The target was a pSer/pThr/pTyr-binding forkhead-associated (FHA) protein from Mycobacteriales, possibly a single domain of it.

Target sequence: MANITADRELFDRMRAREGPDAERVEFPSFYPERRIPLDGNDFLIGKHSASQGLLPEIDLGTAPVDIGVSRSHARLHIDGDTVTVTDLGSTNGTSLNGSDDVIEPETAIPLRSGDRIHVGGWTTITVTRESA

Starting minibinder sequence: GMVLKRVEPPVNGISMFEFEYIDKKDGKRYAAFVYVTKEGNEIKVLAIFIMDLDAPDYPVKRVPDSEKDKVYADNEIMRKTIERYLQ

In silico complex, binder last:
Amino acid sequence: MANITADRELFDRMRAREGPDAERVEFPSFYPERRIPLDGNDFLIGKHSASQGLLPEIDLGTAPVDIGVSRSHARLHIDGDTVTVTDLGSTNGTSLNGSDDVIEPETAIPLRSGDRIHVGGWTTITVTRESA
Amino acid sequence: GMVLKRVEPPVNGISMFEFEYIDKKDGKRYAAFVYVTKEGNEIKVLAIFIMDLDAPDYPVKRVPDSEKDKVYADNEIMRKTIERYLQ
């Protein structure tokens, strides 16, 4: 199961870093939690793009939109009991569990149940294992 | 006209409906993201966002809370589609 939330702590950290885009990213006034079942093997984290043929399983292109998220941002891969996240060369990087450091691009990083994936200016995806 | 593109199932009682349409006045393509909850037999509109599909970076505006209920009530296709789905 993947739960998607607007993360105020992440937003505050990203604003404190001061970049050219810091003023462009706004924390959403309305973003209800989303739940996406992880019932396959590969889940693209990104934004839908008909022109690029992108249909992400974890689509962060629905409004309100985190402009800091890349169209092809990251990928979850599930192989039996193993779950990994791979940053796909995103513009703003991918970080985990409140870390100030981004993960290495194109590198599969193993996750445990309850791990949090931070993308964009305020988006956090929490991955949990659910029993059948 | 207006076409339902996507529905996200309820989480904490809140559902999202994505519609696409072409505005007759400007000929541009838009997406409407309509967030609703069902309270008893009544559908309550929580938020409406409009995305410009013909502009770069797909800019999004939230319909002001003072206008959202009228926007919903005046759009027969949107209203009937959501009512049927949440029946």

All structures and binding effects described here were predicted by computation, and none was measured.

The first round evaluated F49G, which was predicted to bind more weakly than the starting design. On the binder's fourth strand, F49 had packed against the target's loop residues F30, A63 and P64. Glycine left no reliable pose, probably because it removed this hydrophobic support and is poorly suited to a strand. The starting design remained the current lead.

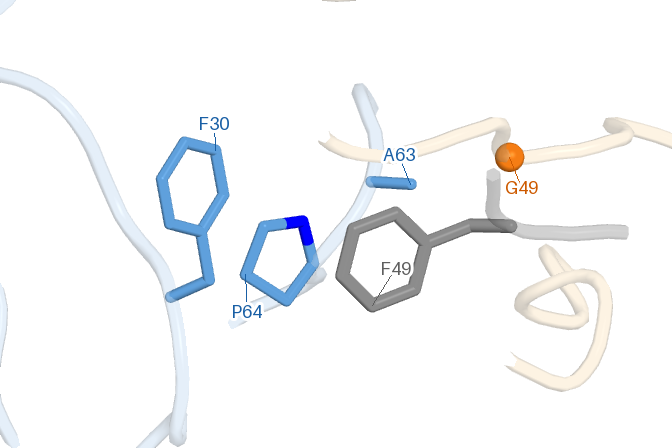
F49G beside target F30, A63 and P64, with the old side chain in gray, the new in orange and target residues in blue. Each close-up shows one of several predicted models, with close polar atoms joined by dashes; the description keeps to bonds found in a majority of the models.

The predicted outcome of F33I was a loss of engagement. F33, on the third strand, had rested against the target's T62 and A63, whereas the variant could not be placed with confidence. Isoleucine is also hydrophobic, so the position appeared to need the reach or flat face of a ring. The substitution was dropped.

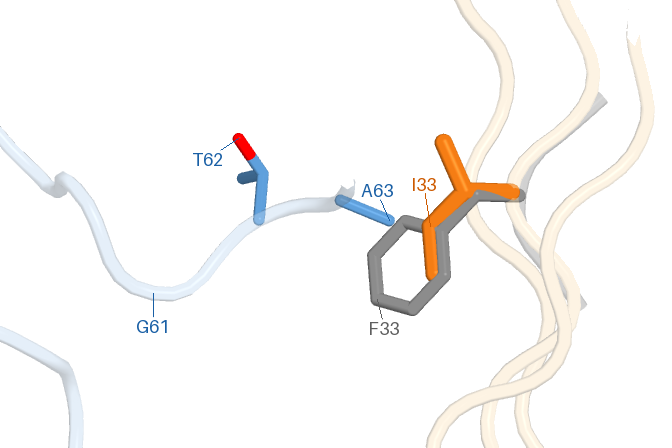
F33I with target G61, T62 and A63.

With V60W, the binder was predicted to hold the target far more firmly. Valine on the fifth strand had reached only the target's A63, while tryptophan extended across P64 and V65 as well. Its broad ring probably buried more of this nonpolar loop, and the variant became the current lead.

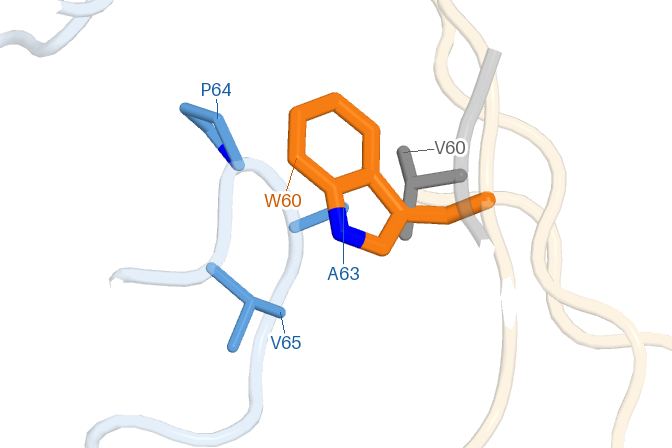
V60W with target A63, P64 and V65.

Engagement was expected to intensify with F33Y, which was carried forward alongside W60. Tyrosine preserved the packing against the target's T62 and A63. The new contacts arose in a binder loop, where Y58 settled against the target's H48 and hydrogen-bonded to the backbone of A50. The added hydroxyl may therefore have helped indirectly, by adjusting how the binder sat.

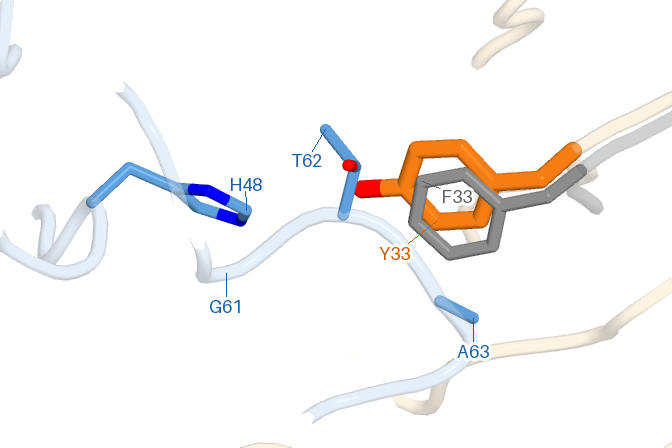
F33Y with target H48, G61, T62 and A63.

The variant combining N41S and D57E kept roughly the predicted binding strength of the current lead. Both positions lay in binder loops. Residue 41 had no lasting contact with the target in either form, and glutamate at 57 maintained the salt bridge that aspartate had made with the target's R71. Either acid seemed able to reach this arginine, and neither substitution was retained.

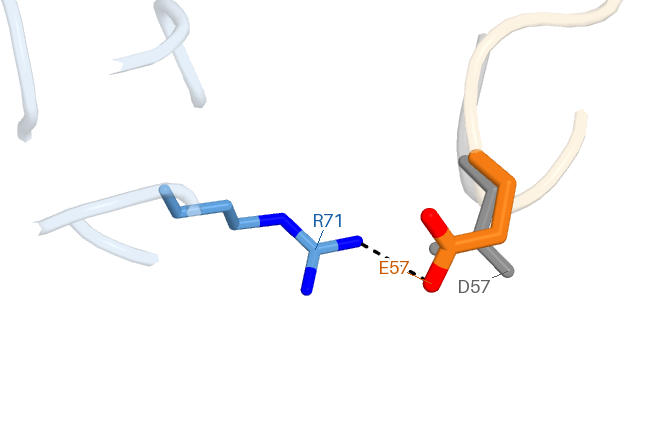
D57E with target R71.

The next round evaluated V7K, which was modelled to bind about as strongly as the current lead. Neither valine nor lysine at this first-strand position engaged the target consistently, which probably explained why the added charge mattered little. Valine was kept.

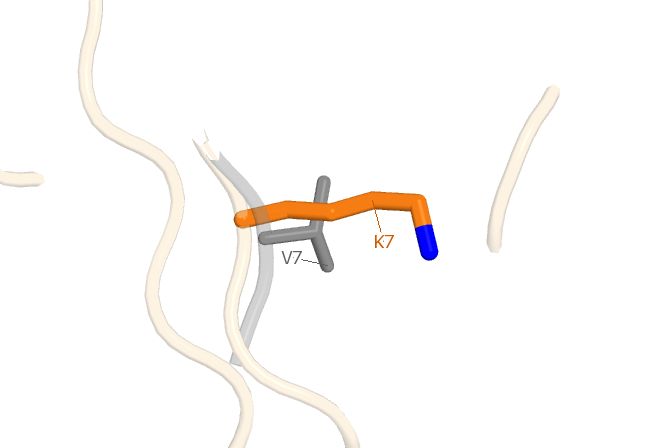
V7K, with no target residue near enough to be drawn.

For R62S, the computed outcome was a loss. Arginine on the fifth strand had formed a hydrogen bond with the target's S29, but serine made no persistent contact. Although serine can also hydrogen-bond, it was presumably too short to span the gap, and R62 stayed.

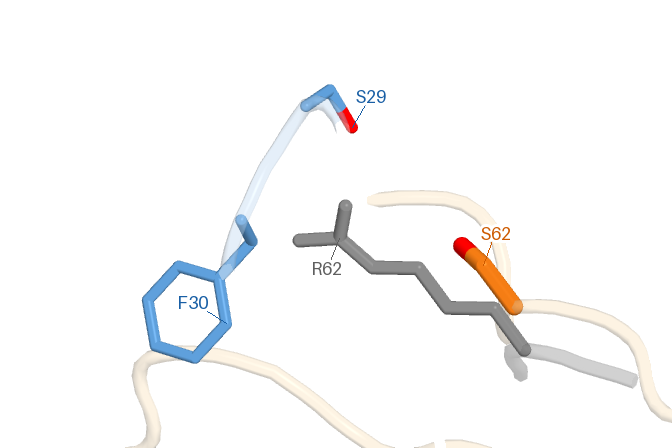
R62S with target S29 and F30.

With Y58K and W60Y together, the binder was predicted to hold the target about as firmly as before. Lysine at 58 gave up the packing on the target's H48 and S49 and the bond to A50, merely grazing H48. Tyrosine at 60 still covered the target's A63, P64 and V65 and added a hydrogen bond to the V65 backbone, while the binder's Y35 gained contact with P64. Gains and losses may have cancelled, although the substitutions were not tested separately. The current lead was unchanged.

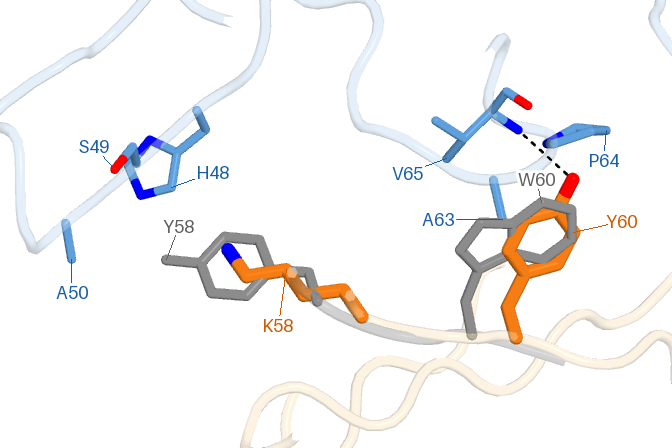
W60Y and Y58K with target H48, S49, A50, A63, P64 and V65.

Predicted engagement faded sharply with W60M, which was discarded. Tryptophan had lain across the target's A63, P64 and V65, but methionine yielded no dependable binding arrangement. Since tyrosine had covered the same patch and valine had done less well than tryptophan, a broad, rigid ring seemed to matter more than hydrophobicity alone.

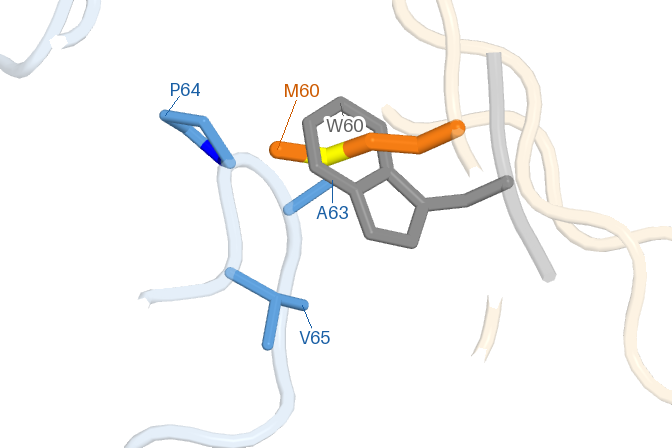
W60M with target A63, P64 and V65.

The modelled interaction of the Y33K variant lost much of its strength against the current lead. The ring that had packed on the target's T62 and A63 was replaced by a flexible, charged chain, and the pose became uncertain. Burying a charge there would probably be costly, and tyrosine was retained.

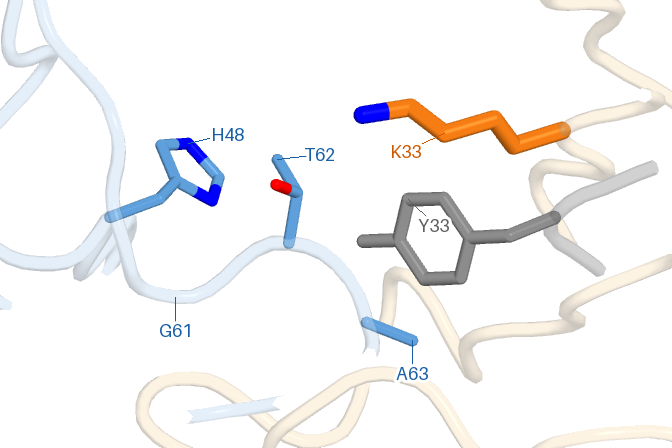
Y33K with target H48, G61, T62 and A63.

M51Q and Y58D were evaluated together, and this binder was predicted to bind far more weakly than the current lead. Methionine on the fourth strand had lightly brushed the target's H48, G61, A63 and V65, whereas glutamine hydrogen-bonded to H48 and the G61 backbone. Aspartate at 58 lost the tyrosine's packing and its bond to the target's A50, keeping only marginal contact with H48. The new bonds may not have repaid the cost of shedding water and losing the ring, but neither substitution could be blamed alone. Both were dropped.

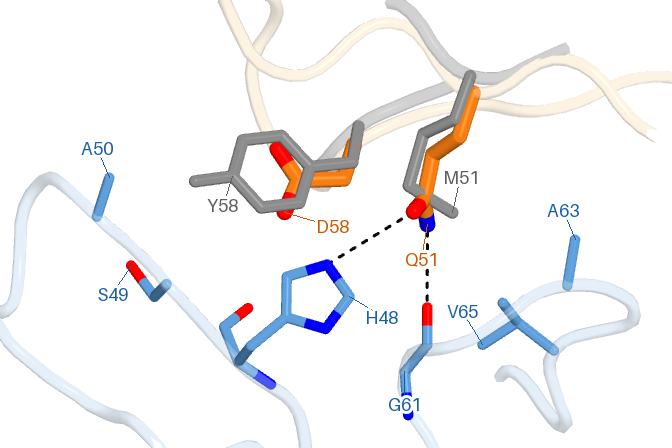
M51Q and Y58D with target H48, S49, A50, G61, A63 and V65.

The predicted outcome of L46I was a large loss. Both leucine and isoleucine at this fourth-strand position packed against the target's F30, so the contacts did not explain the result. Branching nearer the backbone may have disturbed the local fit. Leucine remained in place.

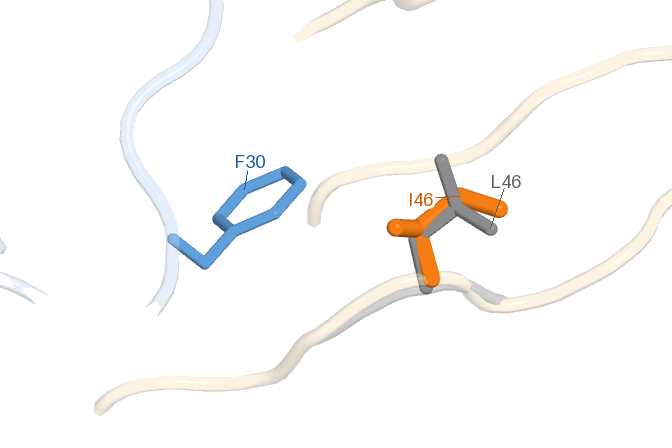
L46I with target F30.

With M51T, the binder was expected to hold the target less firmly. Of the methionine's light contacts, threonine kept only that with the target's A63, and the salt bridge from binder D57 to target R71 also disappeared. Methionine was kept, its long nonpolar chain apparently supporting the neighbouring interface more than its own slight contacts suggested.

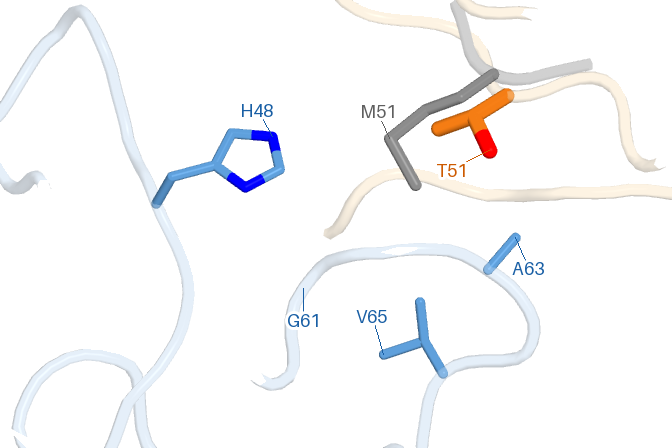
M51T with target H48, G61, A63 and V65.

Engagement was predicted to fall steeply for the variant carrying Y35D and A47N. On the third strand, Y35 had packed against the target's F30 and P32 and hydrogen-bonded to the A63 backbone, while A47 on the fourth strand had also met F30. No credible pose emerged after the change. Polar groups probably suited this hydrophobic patch poorly, though their separate effects were unknown, and neither was adopted.

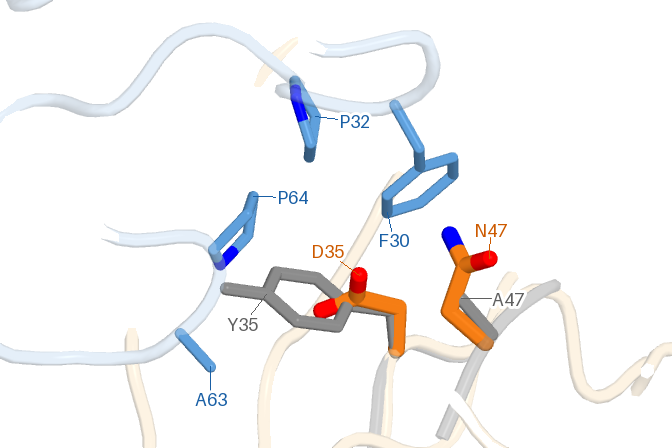
Y35D and A47N, laid onto the earlier design's pose, with target F30, P32, A63 and P64.

The variant with E8D and Y33I lost considerable predicted strength against the current lead. Aspartate on the first strand preserved the salt bridge with the target's R34, and isoleucine still met T62 and A63. However, binder W60 lost contact with target P64, and binder Y58 exchanged its bond to the target's A50 for one to the H48 backbone, also packing on K47 and G61. This shift was consistent with a need for a ring at 33, although E8D may have contributed. The pair was rejected.

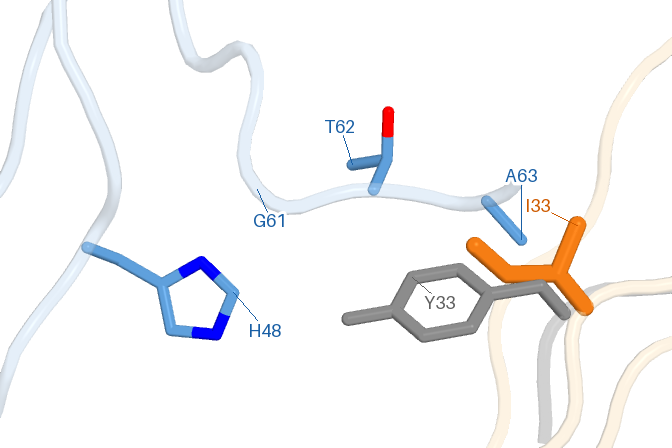
Y33I with target H48, G61, T62 and A63.

The following round evaluated R6F with E8D, a combination computed to bind far more weakly than the current lead. Arginine on the first strand had formed a salt bridge with the target's D59, whereas phenylalanine found no stable partner. Residue 8 again stayed paired with the target's R34. The lost charge pair was a plausible cause, but E8D was never tested alone, and both original residues were kept.

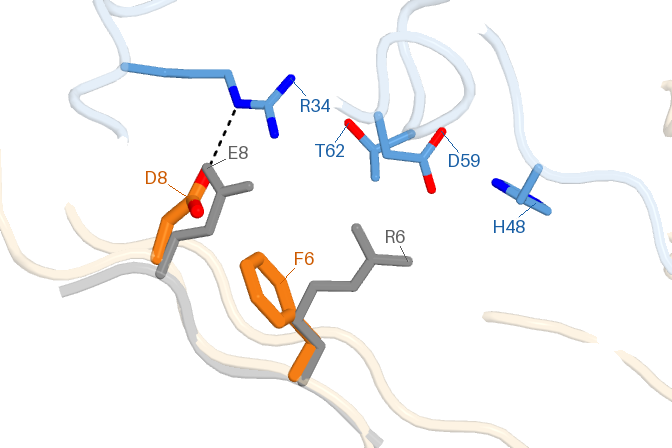
R6F and E8D with target R34, H48, D59 and T62.

For D57T, the predicted outcome was a loss. Neutral threonine in this binder loop could not sustain the salt bridge with the target's R71, and new packing of binder R6 against target D59 apparently did not compensate. Given the earlier tolerance of glutamate, negative charge seemed to be what counted. Aspartate stayed.

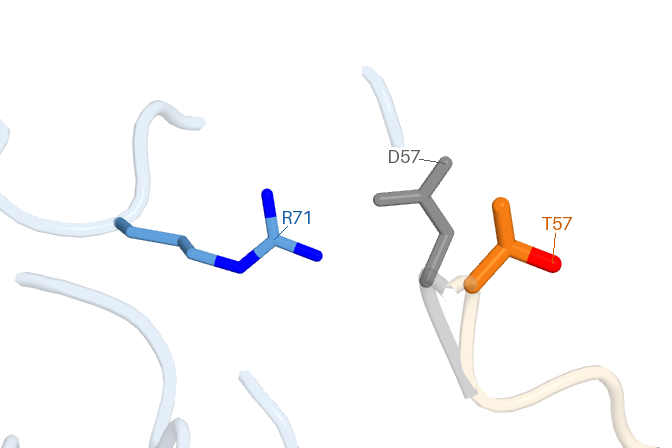
D57T with target R71.

With D74E and E76P, the binder was predicted to hold the target more firmly, and this variant became the current lead. Neither position, in the first and second helices respectively, made sustained contact with the target before or after, so the contacts offered no explanation. An effect on the binder's own fold was possible, but could not be assigned to either substitution.

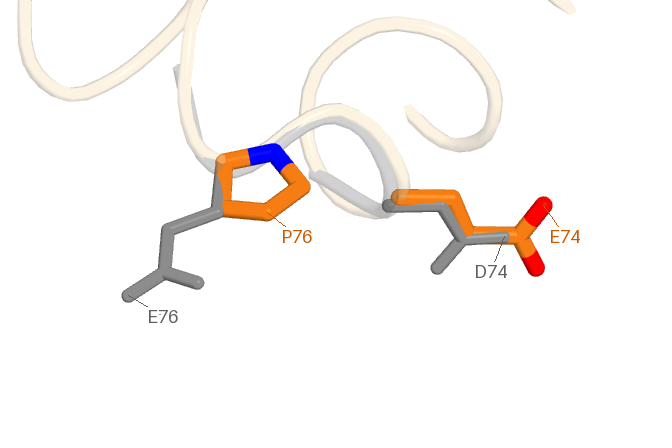
D74E and E76P, with no target residue near enough to be drawn.

The best design overall thus carried F33Y, V60W, D74E and E76P. It had a confidently modelled interface and was predicted to bind far more strongly than the starting design.

Final sequence: GMVLKRVEPPVNGISMFEFEYIDKKDGKRYAAYVYVTKEGNEIKVLAIFIMDLDAPDYPWKRVPDSEKDKVYAENPIMRKTIERYLQ

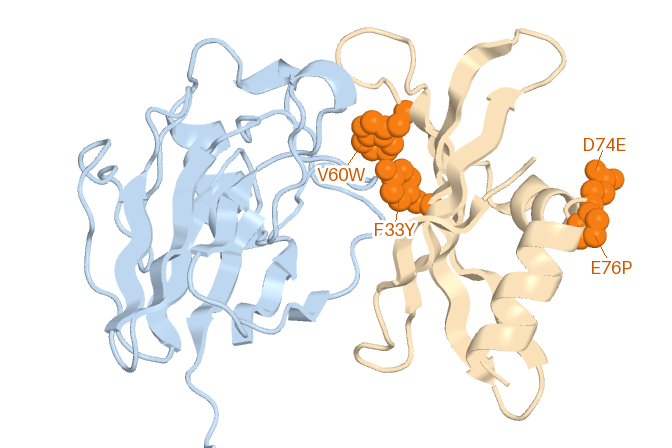
The final complex, with the target in pale blue, the binder in pale orange and side chains that differ from the start as orange spheres.

Taken together, the predictions favored a binder that presented aromatic side chains to the target's loops. Tyrosine at binder position 33 met T62 and A63, and a large ring at 60, tryptophan or perhaps tyrosine, covered A63 to V65. The binder's Y35, L46, A47 and F49 gathered around the target's F30, with M51 supporting the interface and Y58 lying against the target's H48 to A50. The binder's V11 and I14 added packing along the target's P32 to R35, though neither was varied.

Around this core, the predictions favored complementary polar groups on the binder: arginine at 6 for the target's D59, an acid at 8 for R34, an acid at 57 for R71 and a long hydrogen-bond donor at 62 for S29. They argued against replacing the central rings with small, aliphatic or charged residues, placing polar groups against F30, shortening M51 or removing the salt bridges. Even exchanging leucine for isoleucine at 46 was disfavored, suggesting that shape mattered as well as chemical class.